Engineer: The surface in question is on a bacterial ribulose-phosphate 3-epimerase: the strand at its N-terminus, neighbouring strands, and several loops, one of them rich in glycine. The binder is an antibody Fv.

Target: MITVHVEAEHDVAETLRRIREAGCQAGLALNPATPFEAAIPFLDQIDLLLCMTVVPGFGGQAFMAEVLPKISAAAAYRDQHGLSYHIEVDGGIVTETAGRCGQAGANVMVAGSSTFRAPDMAAAVAQIREA

Starting design: VH: EVQLVESGAEVKKPGASVKVSCKASGYNFIYSIITWVRQAPGQGLEWMGWIYVINDMINYAQRLQGRVTMTTDTSTSTAYMELRSLRSDDTAVYYCARLVQFYHGTVHNVLYPWGQGTLVTVSS VL: DIQMTQSPSSLSASVGDRVTITCRASQSIDDYLNWYQQKPGKAPKLLISAASSLQSGVPSRFSGSGSGTDFTLTISSLQPDDFATYYCQQQWDRSLTFGQGTKLEIK

Predicted structure:
Amino acid sequence: MITVHVEAEHDVAETLRRIREAGCQAGLALNPATPFEAAIPFLDQIDLLLCMTVVPGFGGQAFMAEVLPKISAAAAYRDQHGLSYHIEVDGGIVTETAGRCGQAGANVMVAGSSTFRAPDMAAAVAQIREA
Amino acid sequence: EVQLVESGAEVKKPGASVKVSCKASGYNFIYSIITWVRQAPGQGLEWMGWIYVINDMINYAQRLQGRVTMTTDTSTSTAYMELRSLRSDDTAVYYCARLVQFYHGTVHNVLYPWGQGTLVTVSS
Amino acid sequence: DIQMTQSPSSLSASVGDRVTITCRASQSIDDYLNWYQQKPGKAPKLLISAASSLQSGVPSRFSGSGSGTDFTLTISSLQPDDFATYYCQQQWDRSLTFGQGTKLEIK
């Protein structure tokens, strides 16, 4: 899978097209301050939406709860429009914040270098707690 | 190509203010984090703060809190740094730089590119 | 604030020498460390990101290593163009702290 930021300095639509034409799954990432609406033009072209939950590029950052409404909006939009992208979160993910993100509709969690997915969500929360 | 072009050199009296501009080109300015770094003559680099353009989230160096203001004008793709109540030890070259994300296991940042620097001289 | 301490503050070396510059963080910053080169009258130039990742166009004689609190920039065979001041910079917290710099002079 190849993930690109909606904020990127290239033609995002063309890049997503090239990723799919190469036979790869396509992901789209949003920084915390970027509104969900910025992703809408691309949502039918992606397999994964990454909602960053920290300002990216710093270590040791605390989870930004103000991203939770964006996660919920992404889940609602997917269901309303019959889309199938996964919703991933990355940044400040521990047992408590993973639970909040899951309740908002996220089904893929990145905690440090580890990635956890929806079918294993209860196990993922337990693994995050023990880590 | 991404470029940051700063305003020209300034000479100020103690107690005055200075406002340095940093015009960005070659990328979507609203998604950027603009960082300001200064360097006194013969001294090292001192981080002053950064501003996240899209939401005006700001982090100032504690030492400068209360004297520095960072703003942006998205219509001209320009960032500004204003330093008030100038002292002789504020004489420095003032750089703007873009804080750019890259992926290396996790997301990291680098300062790239840098503006050419603006010399501000504070003398009585 | 995370303090970054560089050693040495200045260094004299000859062309062809192996040069090592160190940087120590006051707390663990994993690999969230960058190295910059600055020549007189110029803006700093990125050399190395994420402790060890060489920036495109930087000569392979430059290398970086370390994780946690202790980091090293190495120039394997010093060239005349390498005469500059070198800065480490942490990116662990939102306060982007630089080391005080290491001035590299040619003997």
């Amino acid at each position: 899978m190849i993930t690109v930021h909606v904020e990127a300095e290239h033609d995002v639509a063309e890049t997503l097209r090239r990723i799919r034409e190469a036979g790869c799954q396509a992901g789209l990432a949003l920084n915390p301050a970027t509104p969900f609406e910025a992703a809408i033009p691309f949502l039918d072209q992606i397999d994964l939406l990454l909602c960053m939950t920290v300002v990216p590029g710093f270590g040791g950052q605390a989870f930004m709860a103000e991203v939770l409404p964006k996660i919920s909006a992404a889940a609602a939009y997917r269901d309303q429009h019959g889309l199938s992208y996964h919703i991933e979160v990355d940044g400040g993910i521990v047992t408590e914040t993973a639970g909040r993100c899951g309740q908002a509709g996220a089904n893929v969690m990145v905690a440090g270098s580890s990635t956890f997915r929806a079918p294993d969500m209860a196990a993922a929360v337990a693994q995050i707690r023990e880590a | 190509e991404v470029q940051l072009v700063e305003s020209g050199a300034e000479v100020k009296k103690p107690g005055a203010s200075v406002k340095v501009s940093c015009k960005a080109s070659g990328y979507n300015f609203i998604y950027s984090i603009i960082t300001w770094v200064r360097q006194a003559p013969g001294q090292g680099l001192e981080w002053m703060g950064w501003i996240y353009v899209i939401n005006d989230m700001i982090n100032y160096a504690q030492r400068l809190q209360g004297r520095v203001t960072m703003t942006t004008d998205t219509s001209t793709s320009t960032a500004y740094m204003e330093l008030r109540s100038l002292r002789s030890d504020d004489t420095a070259v003032y750089y703007c730089a873009r804080l750019v994300q890259f992926y290396h296991g996790t997301v990291h940042n680098v300062l790239y590119p840098w503006g050419q620097g603006t010399l501000v001289t504070v003398s009585s | 604030d995370i303090q970054m301490t560089q050693s040495p503050s200045s260094l004299s070396a000859s062309v062809g020498d192996r040069v090592t510059i160190t940087c120590r963080a006051s707390q663990s910053i994993d690999d969230y460390l960058n190295w910059y080169q600055q020549k007189p009258g110029k803006a700093p130039k990125l050399l190395i990101s994420a402790a060890s990742s060489l920036q495109s166009g930087v000569p392979s004689r430059f290398s970086g290593s370390g994780s946690g609190t202790d980091f090293t920039l190495t120039i394997s065979s010093l060239q005349p163009d390498d005469f500059a001041t070198y800065y480490c910079q942490q990116q662990w917290d939102r306060s982007l702290t630089f080391g005080q710099g290491t001035k590299l002079e040619i003997k």

Analyst: All structures and binding effects here are computed predictions, not measurements. Numbering is sequential along each chain, and binder residues are marked VH or VL. The starting design has no reliable placement on the target.

Engineer: True or false: VH Y31Q with N109H changes binding very little.

Analyst: False; predicted binding deteriorates. Neither design settles into a dependable pose, so contacts cannot explain why. The start remains the working design.

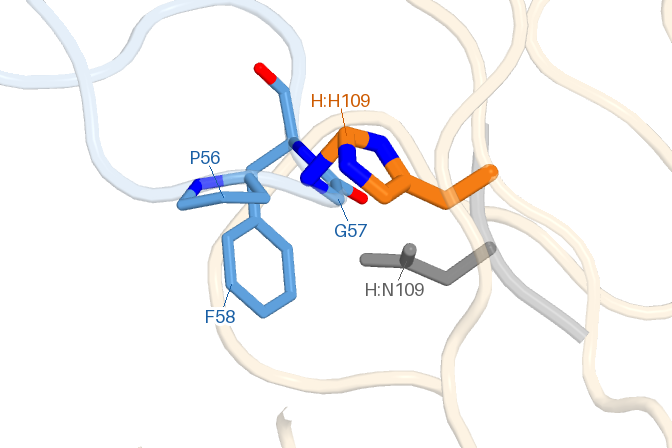
VH N109H near target Pro56, Gly57 and Phe58, with the old side chain gray, the new one orange and target residues blue. Throughout, dashed lines are the polar contacts of just the one model drawn; the text counts only contacts that most of the models share.

Engineer: Is VH Y31F with Y52F favourable?

Analyst: No, it is predicted to be unfavourable. Each ring loses its hydroxyl, and the placement stays uncertain. Both substitutions are dropped.

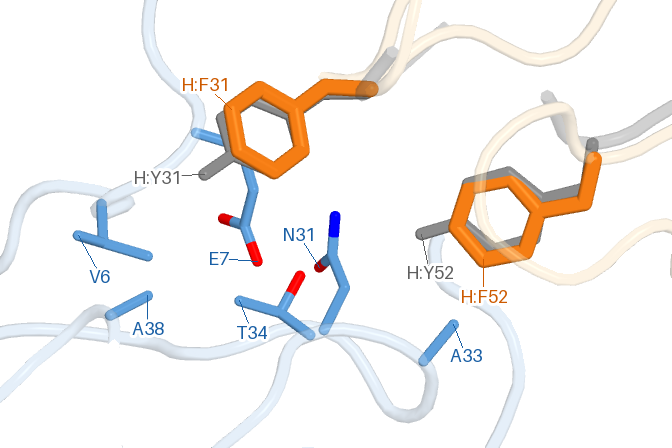
VH Y31F and Y52F near target Glu7, Asn31, Ala33 and Thr34.

Engineer: After VH I54V and N109K, does the Fv bind more or less avidly?

Analyst: Less avidly, by the prediction. Trimming CDR-H2 and adding a positive charge to CDR-H3 still gives no trustworthy interface to interpret, so the start stands.

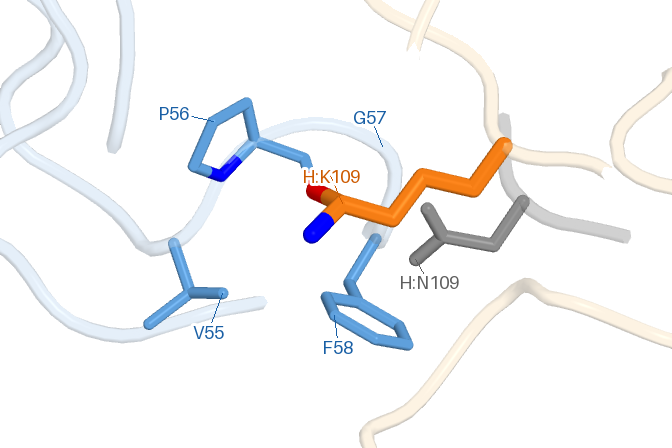
VH N109K near target Val55 to Phe58.

Engineer: In what direction, if any, does VL R94F move binding?

Analyst: Upward, as modelled. A defined pose appears, with this CDR-L3 phenylalanine against target Phe58 and Gln61. An aromatic ring probably suits the target's phenylalanine better than a flexible, charged arginine does. This becomes the working design.

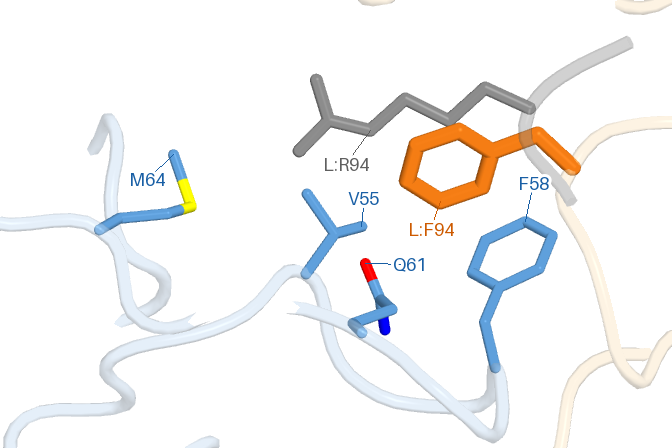
VL R94F near target Val55, Phe58, Gln61 and Met64.

Engineer: Is the variant with VH Y52W and Q101M predicted to bind more strongly?

Analyst: Yes, it appears to. VH Tyr52 touches target Ala33, whereas the larger tryptophan also reaches Asn31 and Val55. VH Met101 keeps glutamine's contact with target Pro56 and adds His5, although VH Trp50 leaves target Phe58. Broader nonpolar packing may explain the gain, and both carry forward.

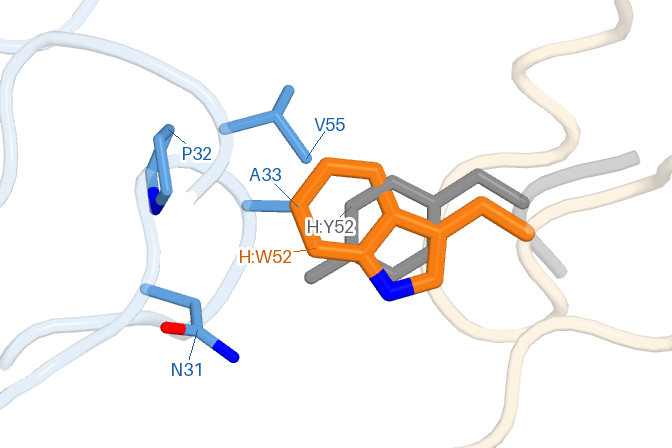
VH Y52W near target Asn31, Pro32, Ala33 and Val55.

Engineer: True or false: VH N55F with T106D makes little difference.

Analyst: False; predicted binding deteriorates sharply, and the pose becomes unreliable. In the working design, VH Asn55 rests on target Ala33, while VH Thr106 has no lasting contact. Either the added bulk or the negative charge could be responsible. Neither is kept.

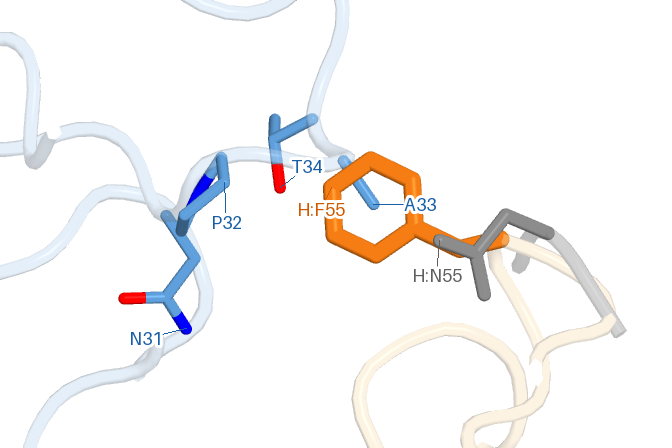
VH N55F, overlaid on the earlier pose, near target Asn31 to Thr34.

Engineer: Is VL W92Y with F94M a favourable change?

Analyst: No, the prediction is strongly unfavourable. VL Trp92 covers target Gly59 and Gly60, with a backbone hydrogen bond to Gly59, and VL Phe94 meets target Val55, Phe58 and Gln61. The variant has no secure placement. Glycines leave their backbone exposed to a broad ring, which may be why the existing pair fits. That pair stays.

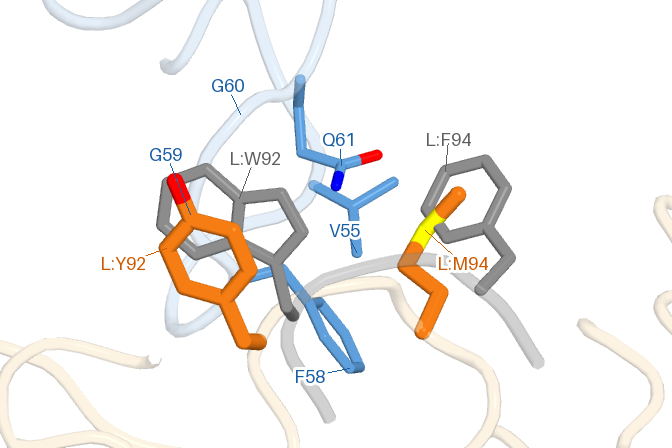
VL W92Y and F94M near target Val55 and Phe58 to Gln61.

Engineer: After VL Y32Q and W92L, is binding more or less avid?

Analyst: Far less, as computed, with no settled pose. VL Tyr32 lies across target Gly57, Phe58 and Gly59, so replacing it along with VL Trp92 takes two rings off the same loop. The loop plausibly needs that flat cover, and both rings are retained.

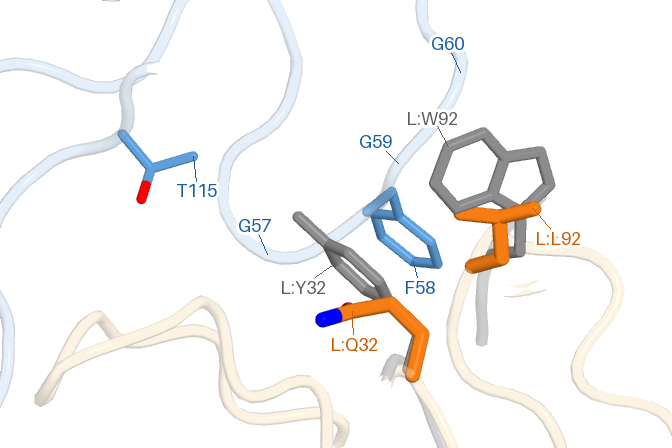
VL W92L and Y32Q, overlaid on the earlier pose, near target Gly57 to Gly60.

Engineer: Which way does binding move with VH R98Y and Y103I plus VL W92Q and F94W?

Analyst: Steeply downward in the prediction, and the placement turns uncertain. The variant removes the salt bridge from VH Arg98 to target Glu9 and alters both CDR-L3 aromatics, while VH Tyr103 has only a faint contact with target His5 to lose. No single substitution can be blamed, and all are dropped.

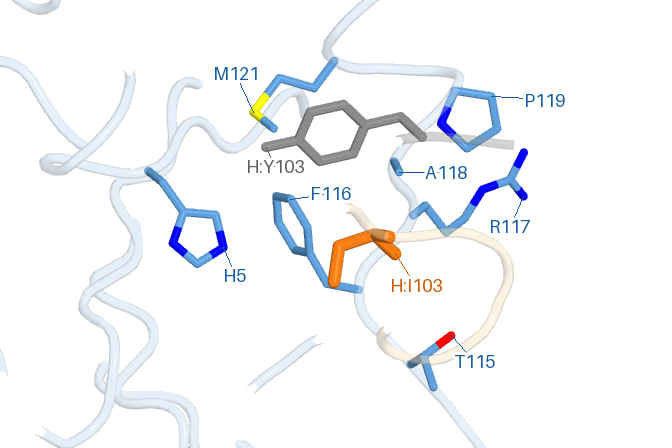
VH Y103I, overlaid on the earlier pose, near target His5, Thr115 and Phe116.

Engineer: Is the variant with VH Y31E and N55T predicted to bind more strongly?

Analyst: No, much more weakly, and without a dependable pose. VH Tyr31 lies against target Glu7, and VH Asn55 against target Ala33. A glutamate beside Glu7 could be repelled, though the threonine may contribute too. The working design is unchanged.

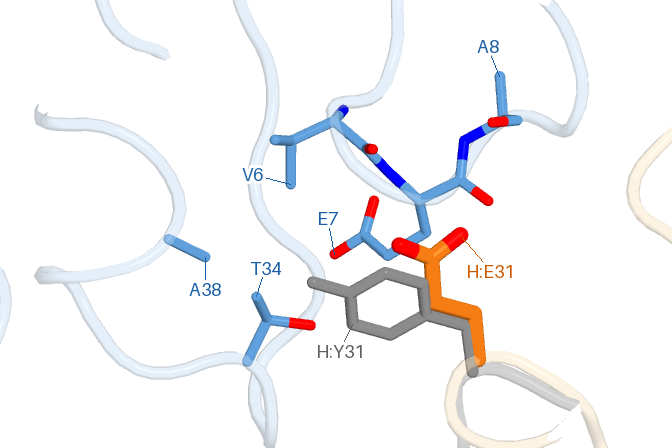
VH Y31E, overlaid on the earlier pose, near target Glu7, Ala8 and Thr34.

Engineer: True or false: VH Y103N with L111K changes binding very little.

Analyst: False; predicted binding improves greatly. Where tyrosine grazes target His5, VH Asn103 hydrogen-bonds to target His5 and Asn31 and touches Met52. A short amide seems suited to those polar partners. VH Lys111 brushes target Glu9, whereas leucine has no consistent contact.

The pose also shifts. VH Trp50, Trp52 and Met57 gain packing against target Phe58, Pro56 and Val55 respectively, while VH Asn109 loses its hydrogen bond to target Pro56 and its contact with Gly57. The credit belongs to the pair, and both are kept.

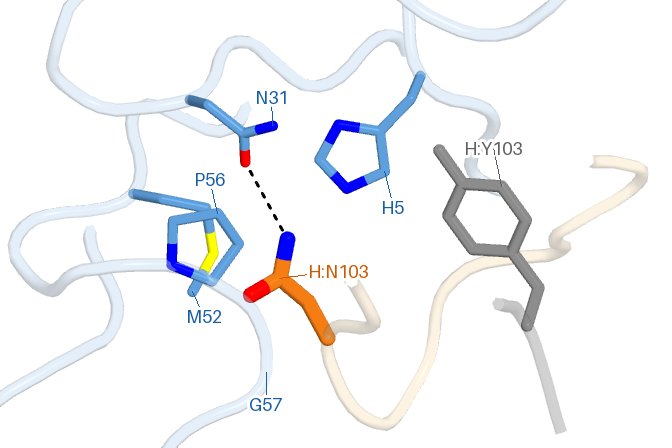
VH Y103N, with the old binder overlaid on the new pose, near target His5, Asn31 and Met52.

Engineer: Are VH Y31F, V100S and G105P with VL Q91R favourable?

Analyst: No, they are predicted to be very unfavourable. VH Phe31 adds target Thr34 to the Glu7 contact, but VH positions 100 and 105 lose their light touches on target Gly57 and Thr3. VL Arg91 keeps glutamine's hydrogen bond to target Gly57 yet leaves Phe58. The hydrogen bonds from VH Phe102 to target Gly57, and from VH Asn103 to target His5 and Asn31, also vanish, suggesting a disturbed CDR-H3. The variant is set aside.

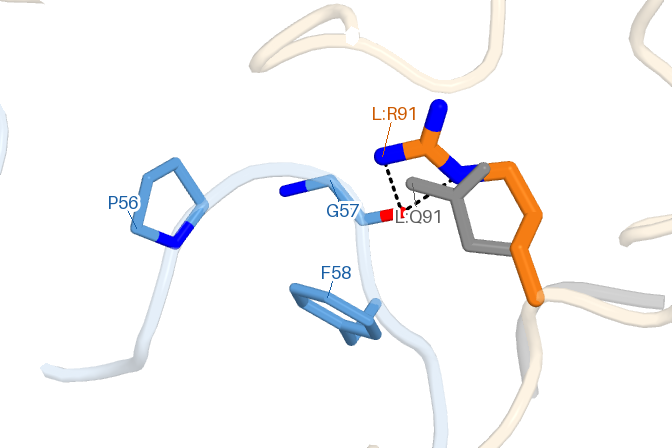
VL Q91R near target Pro56, Gly57 and Phe58.

Engineer: After VH I33M, N55A, V107I and N109P, does the Fv bind more or less avidly?

Analyst: More avidly, as modelled. VH Met33 packs against target Pro56 and Phe58, which isoleucine only skims. VH Ile107 keeps valine's backbone hydrogen bond with target Thr3, adds one with His5 and touches Val4. VH Pro109 replaces a marginal contact with target Glu9 by a backbone hydrogen bond, and rests on Ala8 and His10. VH His108 also gains target Ala8, while VH Ala55 eases off target Ala33.

CDR-H3 seems to pair more fully with the N-terminal strand and the loop after it, perhaps stiffened by proline. All four join the working design.

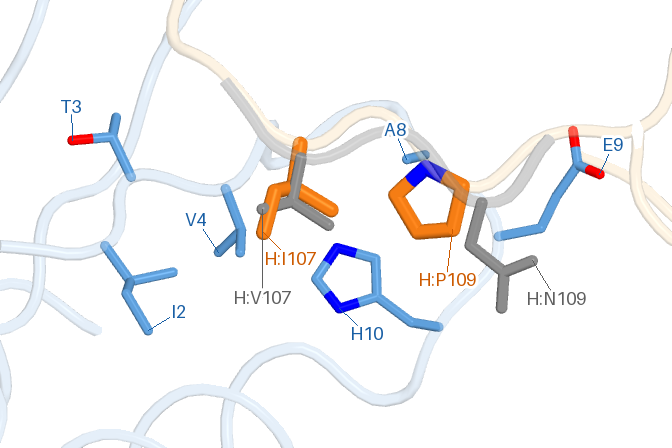
VH V107I and N109P near target Thr3, Val4, Ala8, Glu9 and His10.

Engineer: In what direction, if any, does VH A55L move binding?

Analyst: Far downward, by the prediction. Leucine meets target Ala33 more fully than alanine, and VH Ile107 gains target Ile2. However, VH Phe102 loses its packing against target Gly57, and VH Pro109 its hydrogen bond with target Glu9. A bulky hydrophobic group here may nudge CDR-H3 out of register, so alanine stays.

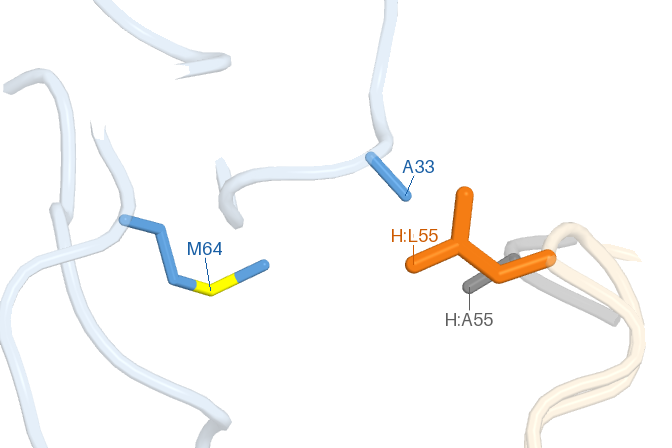
VH A55L near target Ala33 and Met64.

Engineer: Is the variant with VH Y31H and G105R plus VL Q91G and F94S predicted to bind more strongly?

Analyst: No, far more weakly. VH His31 keeps tyrosine's contacts, and VH Arg105 forms salt bridges with target Glu88 and Asp90, where glycine only grazes Thr3. But VL Gly91 loses the hydrogen bond to target Gly57, and VL Ser94 retains only target Phe58. VH Phe102 trades target Gly57 for His5, Glu7 and Ala8, and VH Asn103 loses its bond to target His5. The new charge pairs apparently cannot offset a looser hold on the glycine-rich loop. Nothing carries forward.

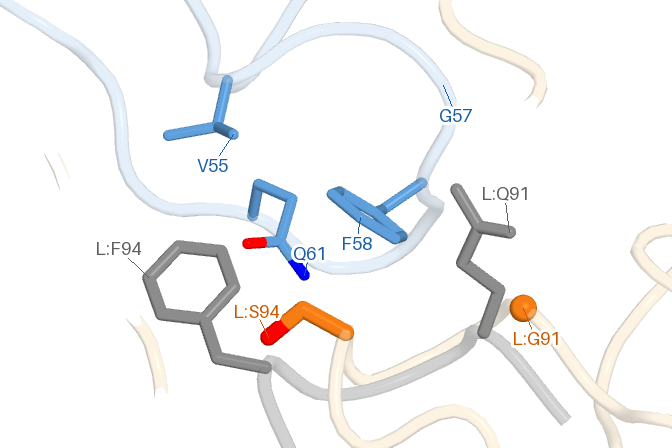
VL Q91G and F94S near target Val55, Gly57, Phe58 and Gln61.

Engineer: True or false: VH P109H with VL Q91I leaves binding much the same.

Analyst: False; predicted binding falls sharply, and no reliable pose remains. The variant removes the proline lying against target Ala8 and His10, and isoleucine lacks the amide that bonds to target Gly57. Either change could matter, and both are dropped.

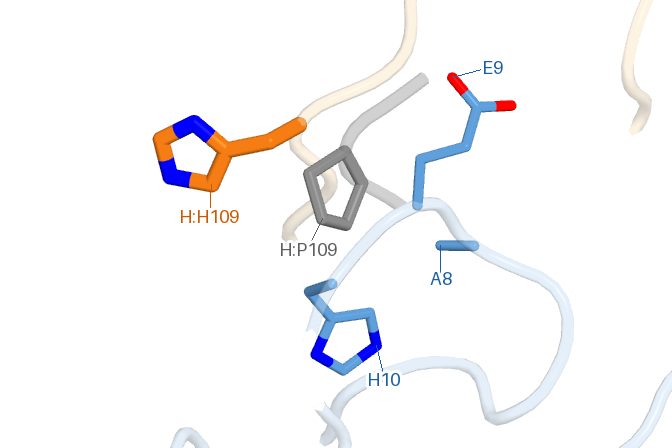
VH P109H, overlaid on the earlier pose, near target Ala8, Glu9 and His10.

Engineer: Which design comes out best?

Analyst: The one carrying VL R94F and VH I33M, Y52W, N55A, Q101M, Y103N, V107I, N109P and L111K. Its interface is confidently modelled, and its predicted binding is far better than the start's.

Final design: VH: EVQLVESGAEVKKPGASVKVSCKASGYNFIYSMITWVRQAPGQGLEWMGWIWVIADMINYAQRLQGRVTMTTDTSTSTAYMELRSLRSDDTAVYYCARLVMFNHGTIHPVKYPWGQGTLVTVSS VL: DIQMTQSPSSLSASVGDRVTITCRASQSIDDYLNWYQQKPGKAPKLLISAASSLQSGVPSRFSGSGSGTDFTLTISSLQPDDFATYYCQQQWDFSLTFGQGTKLEIK

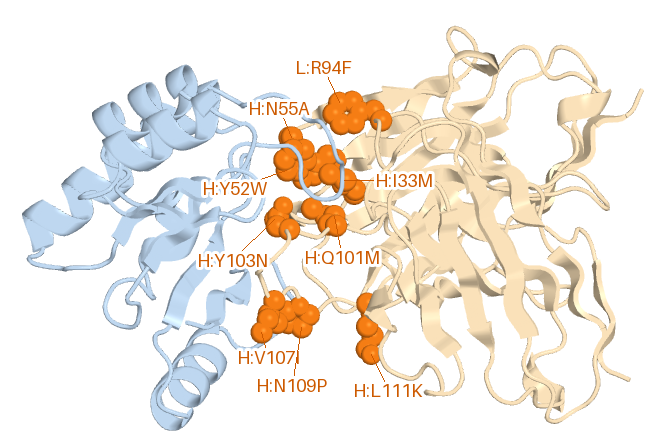
The final complex, with the target pale blue, the binder pale orange and side chains that differ from the start as orange spheres.

Engineer: What does this target want from a binder?

Analyst: The predictions favour aromatic cover on the target loop from Val55 to Gln61, supplied by VL Tyr32, Trp92 and Phe94. Only Phe94 has a benefit shown in isolation. VH Met33, Trp50, Trp52 and Met101 add nonpolar packing, while VL Gln91 and the backbone of VH Phe102 hydrogen-bond to target Gly57.

They also favour a small amide at VH 103 for target His5 and Asn31, backbone pairing through VH Ile107 and Pro109, and a positive charge at VH 98 for target Glu9. They disfavour a bulky hydrophobic residue at VH 55 and, judging from combined substitutions, an acid at VH 31 or replacing VL Gln91 and the VL aromatics. A new contact is not expected to help if it costs the existing hydrogen bonds of CDR-H3.